The target is a bacterial DUF985 domain-containing protein.

Target sequence: MTGAGESEAARLIADLALAPHPEGGWYRETWRADAADGARPSGTAILFLLEEGQRSHWHRVDATEIWLWHAGSPLRLSVAGGDGGEDDAGEEVREVRLGGDLLAGEIPQYVIAPHRWQAAAADRGWALVSCVVSPGFRFEGFELAPPGWSPDGA

Starting minibinder sequence: MSSKYKYRMRLRAVFRNRSGNIREFERVFEGDDPEELLEWVELNAAYFVAFPPGPGDELVELTIERID

Here is the predicted structure of the unmutated complex.
Amino acid sequence: MTGAGESEAARLIADLALAPHPEGGWYRETWRADAADGARPSGTAILFLLEEGQRSHWHRVDATEIWLWHAGSPLRLSVAGGDGGEDDAGEEVREVRLGGDLLAGEIPQYVIAPHRWQAAAADRGWALVSCVVSPGFRFEGFELAPPGWSPDGA
Amino acid sequence: MSSKYKYRMRLRAVFRNRSGNIREFERVFEGDDPEELLEWVELNAAYFVAFPPGPGDELVELTIERID
Repeated sequence: MTGAGESEAARLIADLALAPHPEGGWYRETWRADAADGARPSGTAILFLLEEGQRSHWHRVDATEIWLWHAGSPLRLSVAGGDGGEDDAGEEVREVRLGGDLLAGEIPQYVIAPHRWQAAAADRGWALVSCVVSPGFRFEGFELAPPGWSPDGA
Repeated sequence: MSSKYKYRMRLRAVFRNRSGNIREFERVFEGDDPEELLEWVELNAAYFVAFPPGPGDELVELTIERID
């Protein structure tokens, strides 16, 4: 039924007290490590829900970011950069399916090294994930790519 | 160094933390199309609002200024 996914997402948004994310989708910061005034926390975590058709646009952070899938449809996670070896440095886009069907090749967790471009899309239905950043998220270390930009040309 | 782009904009954000101290942030953006550049800068500004630098920080000032 076309309305079932919307109803489920709406209930989760309410039950988890999620707020609108600037790019679309819904989030709530669930953890920020204690730190002295002016010091960077050791980590931050958010819950993040993308409704079908929503996405996290190409961005990068100055810290490790970990995506952890919790519920819904598989999420398409794209990361710029090769696996090393003979690939061109940093231009190849790698896609993974972030999800719970491990026997079908979905993975529940993916770690992105600092400064790598990343994007996500909820192409198959809504998805609920956590995003953990270590050391903790700060806007000074965040870069959002221009509208329409992608790391093509790898 | 000179800019490679025709247009430049400065996003500046000022926060007051829970101790009353001021934190200022700025970032310069460049582009060839002023309307697309403004859209990009405004989306970055929305991130400042959504993700303050520290817990309890309050936004005091948010400005976008053309500087080309």

All structures and effects on binding here are computed predictions, presumably reasonable guesses but not measurements.

## Mutant 1: F48Y and A50F

Basically, F48Y with A50F pushes predicted binding downward from the starting design, which serves as the first template. In the binder's helix, F48 rests against target F139, while A50 touches target P22 and makes a backbone hydrogen bond to target Y27. The mutant cannot be placed reliably on the target, so its contacts are unknown. Both replacements add bulk and may crowd the interface, but neither is tested alone. The template stays.

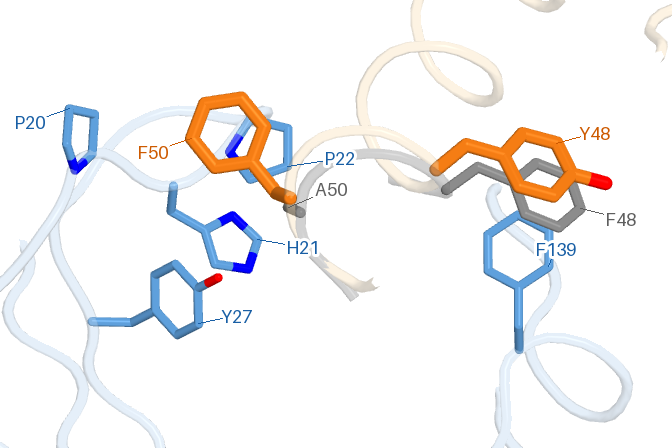
F48Y and A50F near target P22, Y27 and F139, with old side chains gray, new ones orange and target residues blue. In every panel, a dashed line is a polar contact in that particular model; some don't hold up in repeat predictions, and the text doesn't count them.

## Mutant 2: P53I

The P53I mutant's predicted binding to the target parallels the template's. Binder loop residue P53 only grazes target R32, whereas I53 and its neighbor P52 make backbone hydrogen bonds to it. Elsewhere, binder R27 loses its packing against target F139. The gains may be offset, or simply worth little, and P53 is retained.

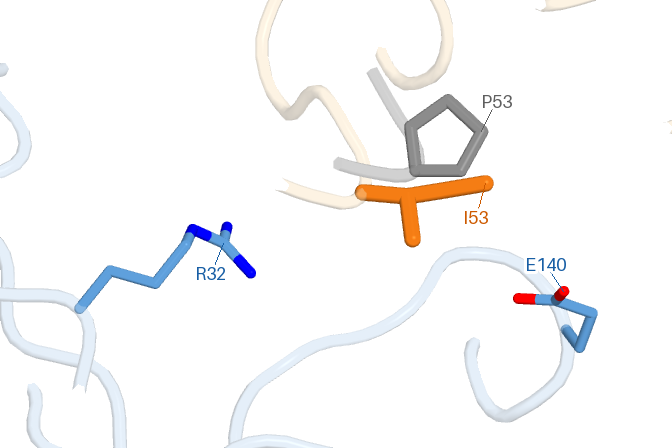
P53I with target R32 and E140.

## Mutant 3: R23L

Modelled engagement of the target by the R23L mutant persists essentially unchanged. Position 23 lies on the binder's second strand, where neither arginine nor leucine holds a steady contact with the target in this design. That probably explains why trading a charge for a hydrophobic side chain matters so little. The replacement is not kept.

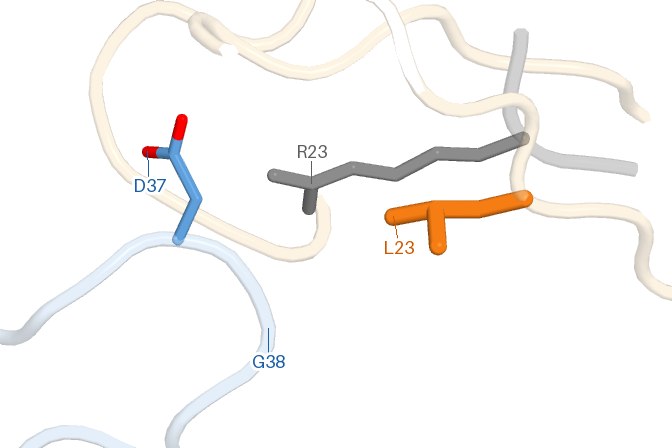
R23L with target D37 and G38.

## Mutant 4: Y47V

With Y47V in place, the binder is predicted to underperform the template. From the binder's helix, Y47 packs against target H21, P22, E23, F139, F142 and L144, and hydrogen-bonds to E23. The valine mutant has no dependable bound arrangement. A short, branched side chain presumably cannot bridge these separate stretches of the target as the ring does, and it has no hydroxyl to offer. Y47 stays.

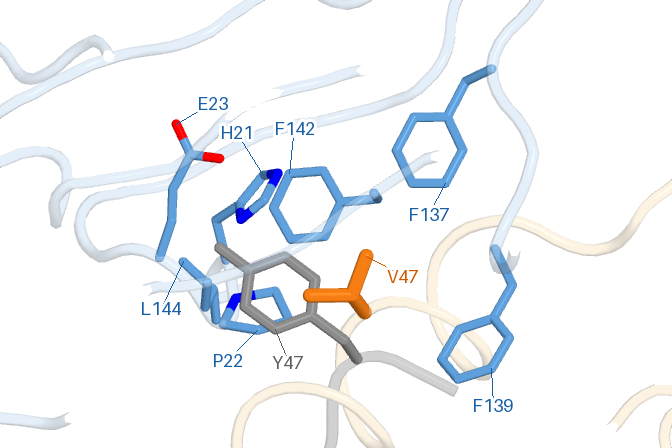
Y47V among target H21, P22, E23, F139, F142 and L144.

## Mutant 5: R27K and F48A

Basically, R27K with F48A pushes predicted binding upward. On the binder's second strand, R27 hydrogen-bonds to the backbone of target F139, E140 and F142. K27 keeps the bonds to F139 and F142 and still lies against F139. In the helix, A48 touches target F139 as the phenylalanine did, and L11 on the binder's first strand now reaches that residue too.

Smaller side chains may let the target's ring settle deeper between the binder's helix and sheet, though the gain cannot be assigned to either replacement alone. Both enter the template.

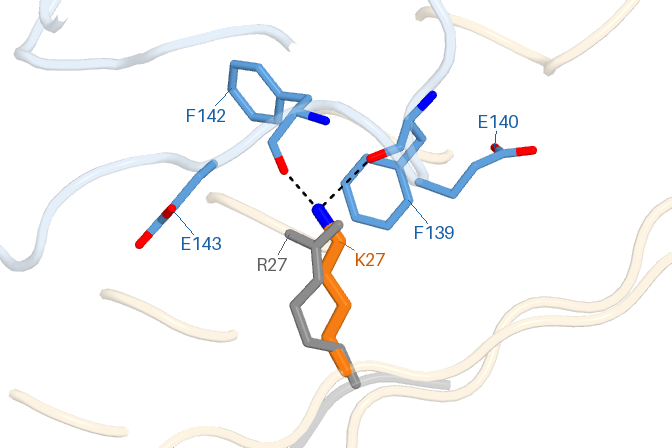
R27K with target F139, E140, F142 and E143.

## Mutant 6: E36L

The E36L mutant's computed binding parallels that of the template. Glutamate and leucine alike only brush target P147 from this position in the binder's helix, so the added hydrophobic surface seems to find little to cover. Binder L43 loses contact with target P22 and E23, without an evident net cost here. The template keeps E36.

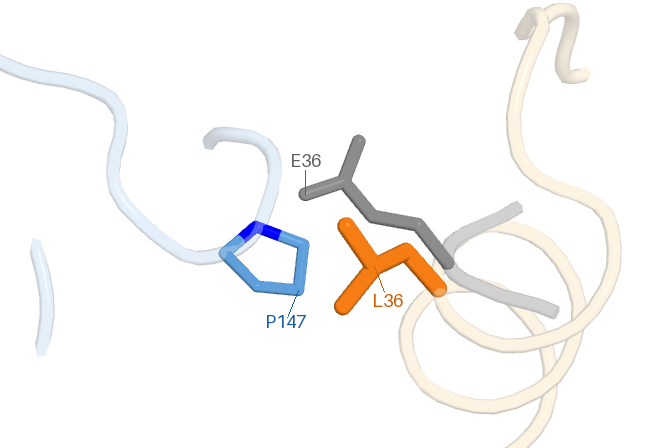
E36L with target P147.

## Mutant 7: W40F

Predicted engagement of the target by the W40F mutant holds about steady. W40 in the binder's helix lies along target L144, A145, P146 and P147 and hydrogen-bonds to the backbone of L144 and A145. Phenylalanine covers the same residues but lacks the indole NH needed for those bonds, and binder N17 also loses touch with target D37. Aromatic packing seems to matter more than hydrogen bonding at position 40. W40 remains.

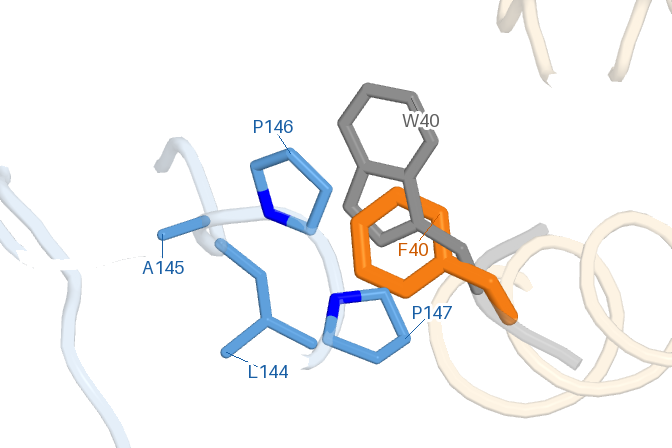
W40F alongside target L144, A145, P146 and P147.

## Mutant 8: S19K and L43Y

With S19K and L43Y in place, the binder is expected to underperform the template. In a binder loop, S19 hydrogen-bonds to target D37, and K19 exchanges this for packing and a salt bridge. In the helix, L43 touches target P22, E23 and L144, of which Y43 keeps only L144.

Binder E39 gains contact with target P147, but binder N17 parts from target D37 and binder Y47 from target F139. The new ring may fit poorly and disturb Y47 one helical turn away, although the lysine could also contribute. Neither replacement is kept.

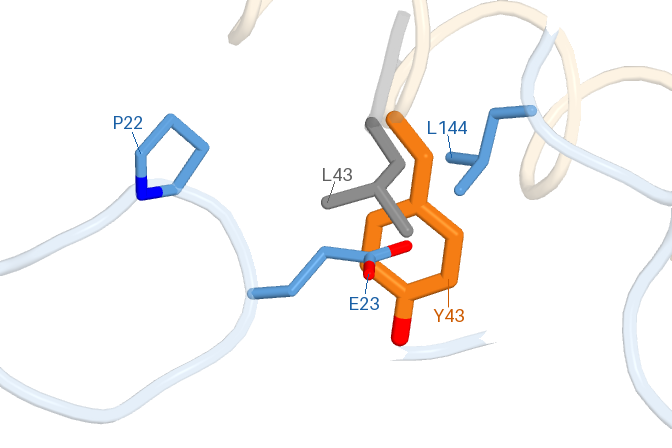
L43Y with target P22, E23 and L144.

## Mutant 9: E39P

Basically, E39P moves predicted binding neither up nor down. Neither residue makes a lasting target contact from this position in the binder's helix. Proline can distort a helix, and binder A50 does lose its backbone hydrogen bond to target Y27, yet the interface appears to tolerate the change. The template retains E39.

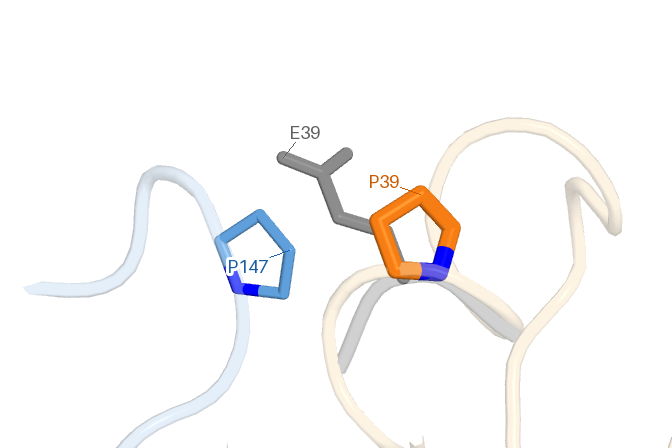
E39P with target P147.

## Mutant 10: F25V

In predicted binding to the target, the F25V mutant outperforms the template. F25 on the binder's second strand touches target F139, while the smaller V25 touches both F139 and E140. Valine's branched side chain is well suited to a strand, and removing the ring may allow this short target helix to sit more snugly against the sheet. F25V joins R27K and F48A in the template.

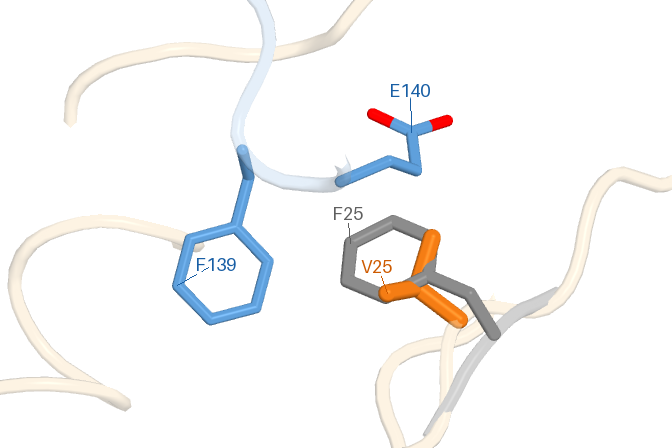
F25V with target F139 and E140.

## Mutant 11: E36A and A48F

Computed engagement of the target by the mutant carrying E36A and A48F wanes sharply. Both positions are in the binder's helix. Residue 36 still only skims target P147, and residue 48 still touches target F139. However, binder L11 loses its packing on F139, binder K27 its hydrogen bond to the F139 backbone, and binder N17 its contact with target D37.

The restored phenylalanine plausibly takes up room that the target's ring needs. The neutral result of E36L also points toward position 48, though A48F is not tested alone. Both replacements are dropped.

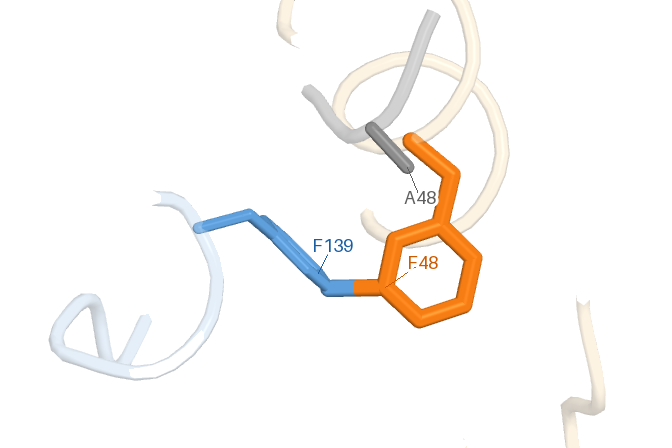
A48F with target F139.

## Mutant 12: P53V

With P53V in place, the modelled binder appears to match the template. In the present template, binder loop residue P53 makes a backbone hydrogen bond to target R32, whereas V53 merely grazes target Y27. Binder S19 gains packing against target D37 and binder R23 against target E140, while binder N44 loses contact with target F139. As with isoleucine here, contacts shift without a net benefit, and P53 stays.

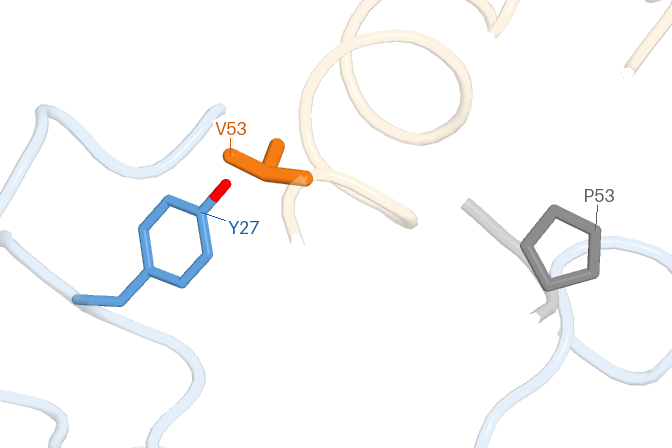
P53V with target Y27, the old binder overlaid on the new pose.

## Mutant 13: K27Y and N44Y

Basically, K27Y with N44Y pushes predicted binding steeply downward. Tyrosine at binder strand position 27 still packs against target F139 and bonds to its backbone, but lacks lysine's bond to the backbone of target F142. In the binder's helix, N44 touches only target F139, while Y44 also reaches F142, E143 and L144 and hydrogen-bonds to the L144 backbone.

Despite that wider reach, binder L11 loses target F139, as in mutant 11. The added rings may keep F139 from seating properly, though their effects cannot be separated. The template is unchanged.

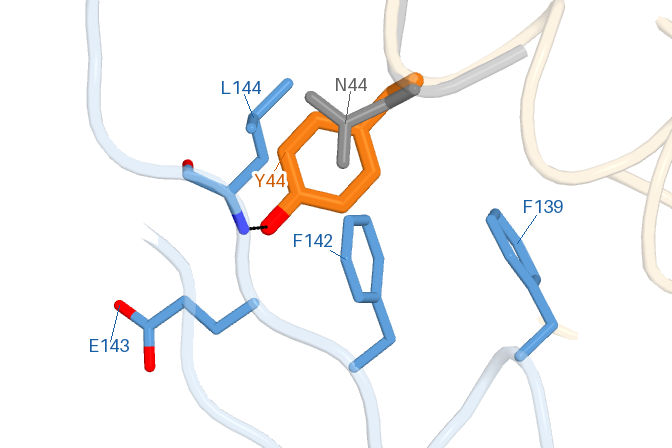
N44Y with target F139, F142, E143 and L144.

## Mutant 14: G56D

The G56D mutant's predicted binding surpasses the template's. Neither glycine nor aspartate at this binder loop position has a steady target contact. Elsewhere, binder R23 switches its salt bridge from target E140 to target D37, while binder N17 loses its packing on D37 and binder S19 a hydrogen bond to it.

These contacts do not clearly explain the gain. Aspartate might restrict the loop's flexibility or improve the overall charge balance, but that is conjecture. G56D is carried into the template.

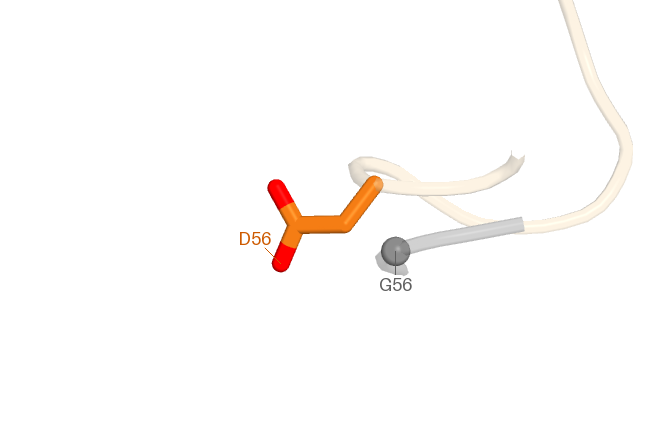
G56D, with no target residue near enough to be drawn.

## Mutant 15: L43F

Predicted engagement of the target by the L43F mutant wanes. L43 in the binder's helix spans target P22, E23 and L144, but F43 touches only L144. This repeats the pattern of tyrosine in mutant 8, now with no accompanying replacement. A flat, rigid ring seems to suit the site less well than leucine. Shape may matter beyond the lost contacts, since mutant 6 loses the same ones without penalty. L43 stays.

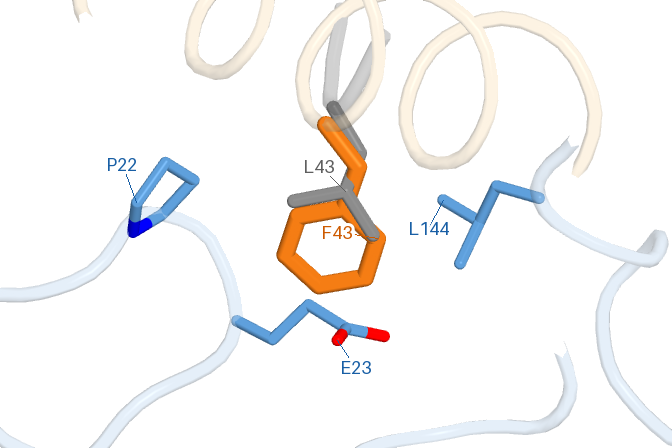
L43F with target P22, E23 and L144.

## Mutant 16: K27L and L43M

With K27L and L43M in place, the binder is predicted to fall far short of the template. In the binder's helix, flexible M43 preserves leucine's contacts with target P22, E23 and L144. On the strand, L27 still touches target F139 but no longer E140, and it cannot make lysine's hydrogen bonds to the backbone of target F139 and F142.

Binder F51 gains contact with target P22, while binder R23 loses its salt bridge to target D37 and binder N44 its packing on target F139. The missing hydrogen-bond donor at position 27 is the likelier cause, but neither replacement is isolated. Both are discarded.

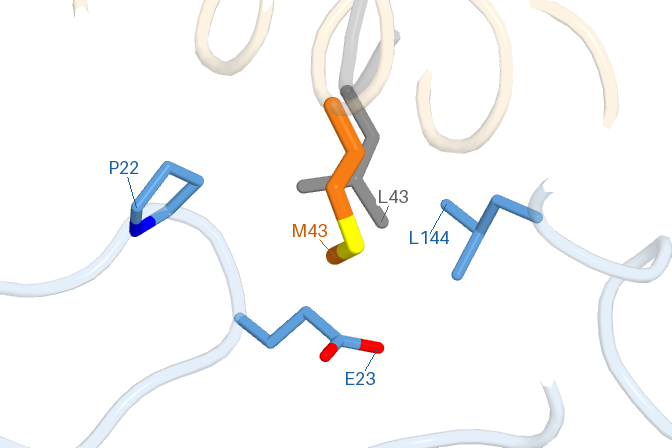
L43M with target P22, E23 and L144.

## Mutant 17: K27R and N44T

Basically, K27R with N44T pushes computed binding downward. On the binder's strand, R27 keeps the hydrogen bonds to the backbone of target F139 and F142 but loses lysine's packing against F139 and E140. In the helix, T44 touches target F139 as asparagine does. Binder R23 moves its salt bridge from target D37 to E140, and binder W40 and F51 gain contact with target L144 and P22, respectively.

Arginine's broader tip may fit less closely than lysine's, or threonine's branching may be awkward in the helix. The pair leaves this open, and the template stands.

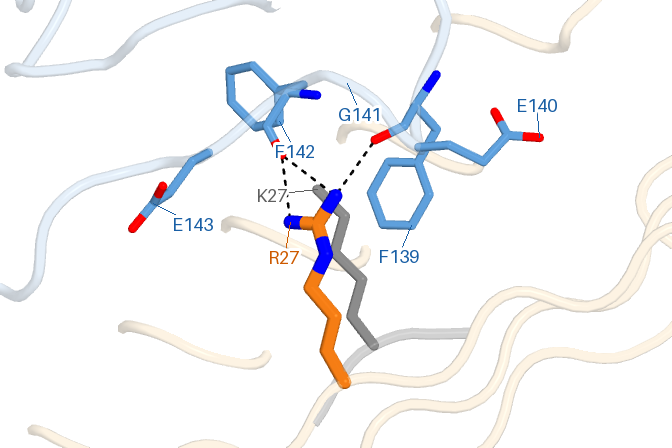
K27R with target F139, E140, G141, F142 and E143.

## The final template

The best design overall is mutant 14, which carries F25V, R27K, F48A and G56D. Its predicted binding is far better than the starting design's, and its interface is modelled with confidence.

Final sequence: MSSKYKYRMRLRAVFRNRSGNIREVEKVFEGDDPEELLEWVELNAAYAVAFPPGPDDELVELTIERID

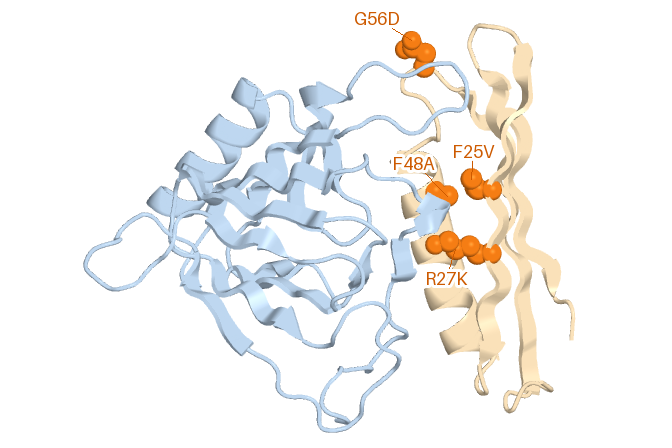
The whole final complex, with the target pale blue, the binder pale orange and side chains that differ from the start as orange spheres.

## What this target wants

The predictions favor a binder that leaves room for target F139 and surrounds it with L11, V25, K27, N44, Y47 and A48. Valine does better than phenylalanine at binder position 25. Alanine at 48 and lysine at 27, which donates hydrogen bonds to the target backbone, also appear favored, although that evidence comes from paired replacements.

Along the binder's helix, the predictions favor tyrosine at 47 to bridge the target's P22 and F139 regions, leucine at 43 between target P22 and L144, and an aromatic ring at 40 against target A145 to P147. Binder A46, A50, F51 and P55 extend the packing, while polar N17, N21 and R23 meet target D37. Aspartate at binder position 56 helps without a steady contact, and the single replacements at 23, 36, 39 and 53 make little difference.

The predictions disfavor valine at binder position 47 and aromatic rings at 43. With less certainty about the individual replacements, they also disfavor leucine or tyrosine at 27 and large rings at 44, 48 or 50, even where a ring reaches more of the target.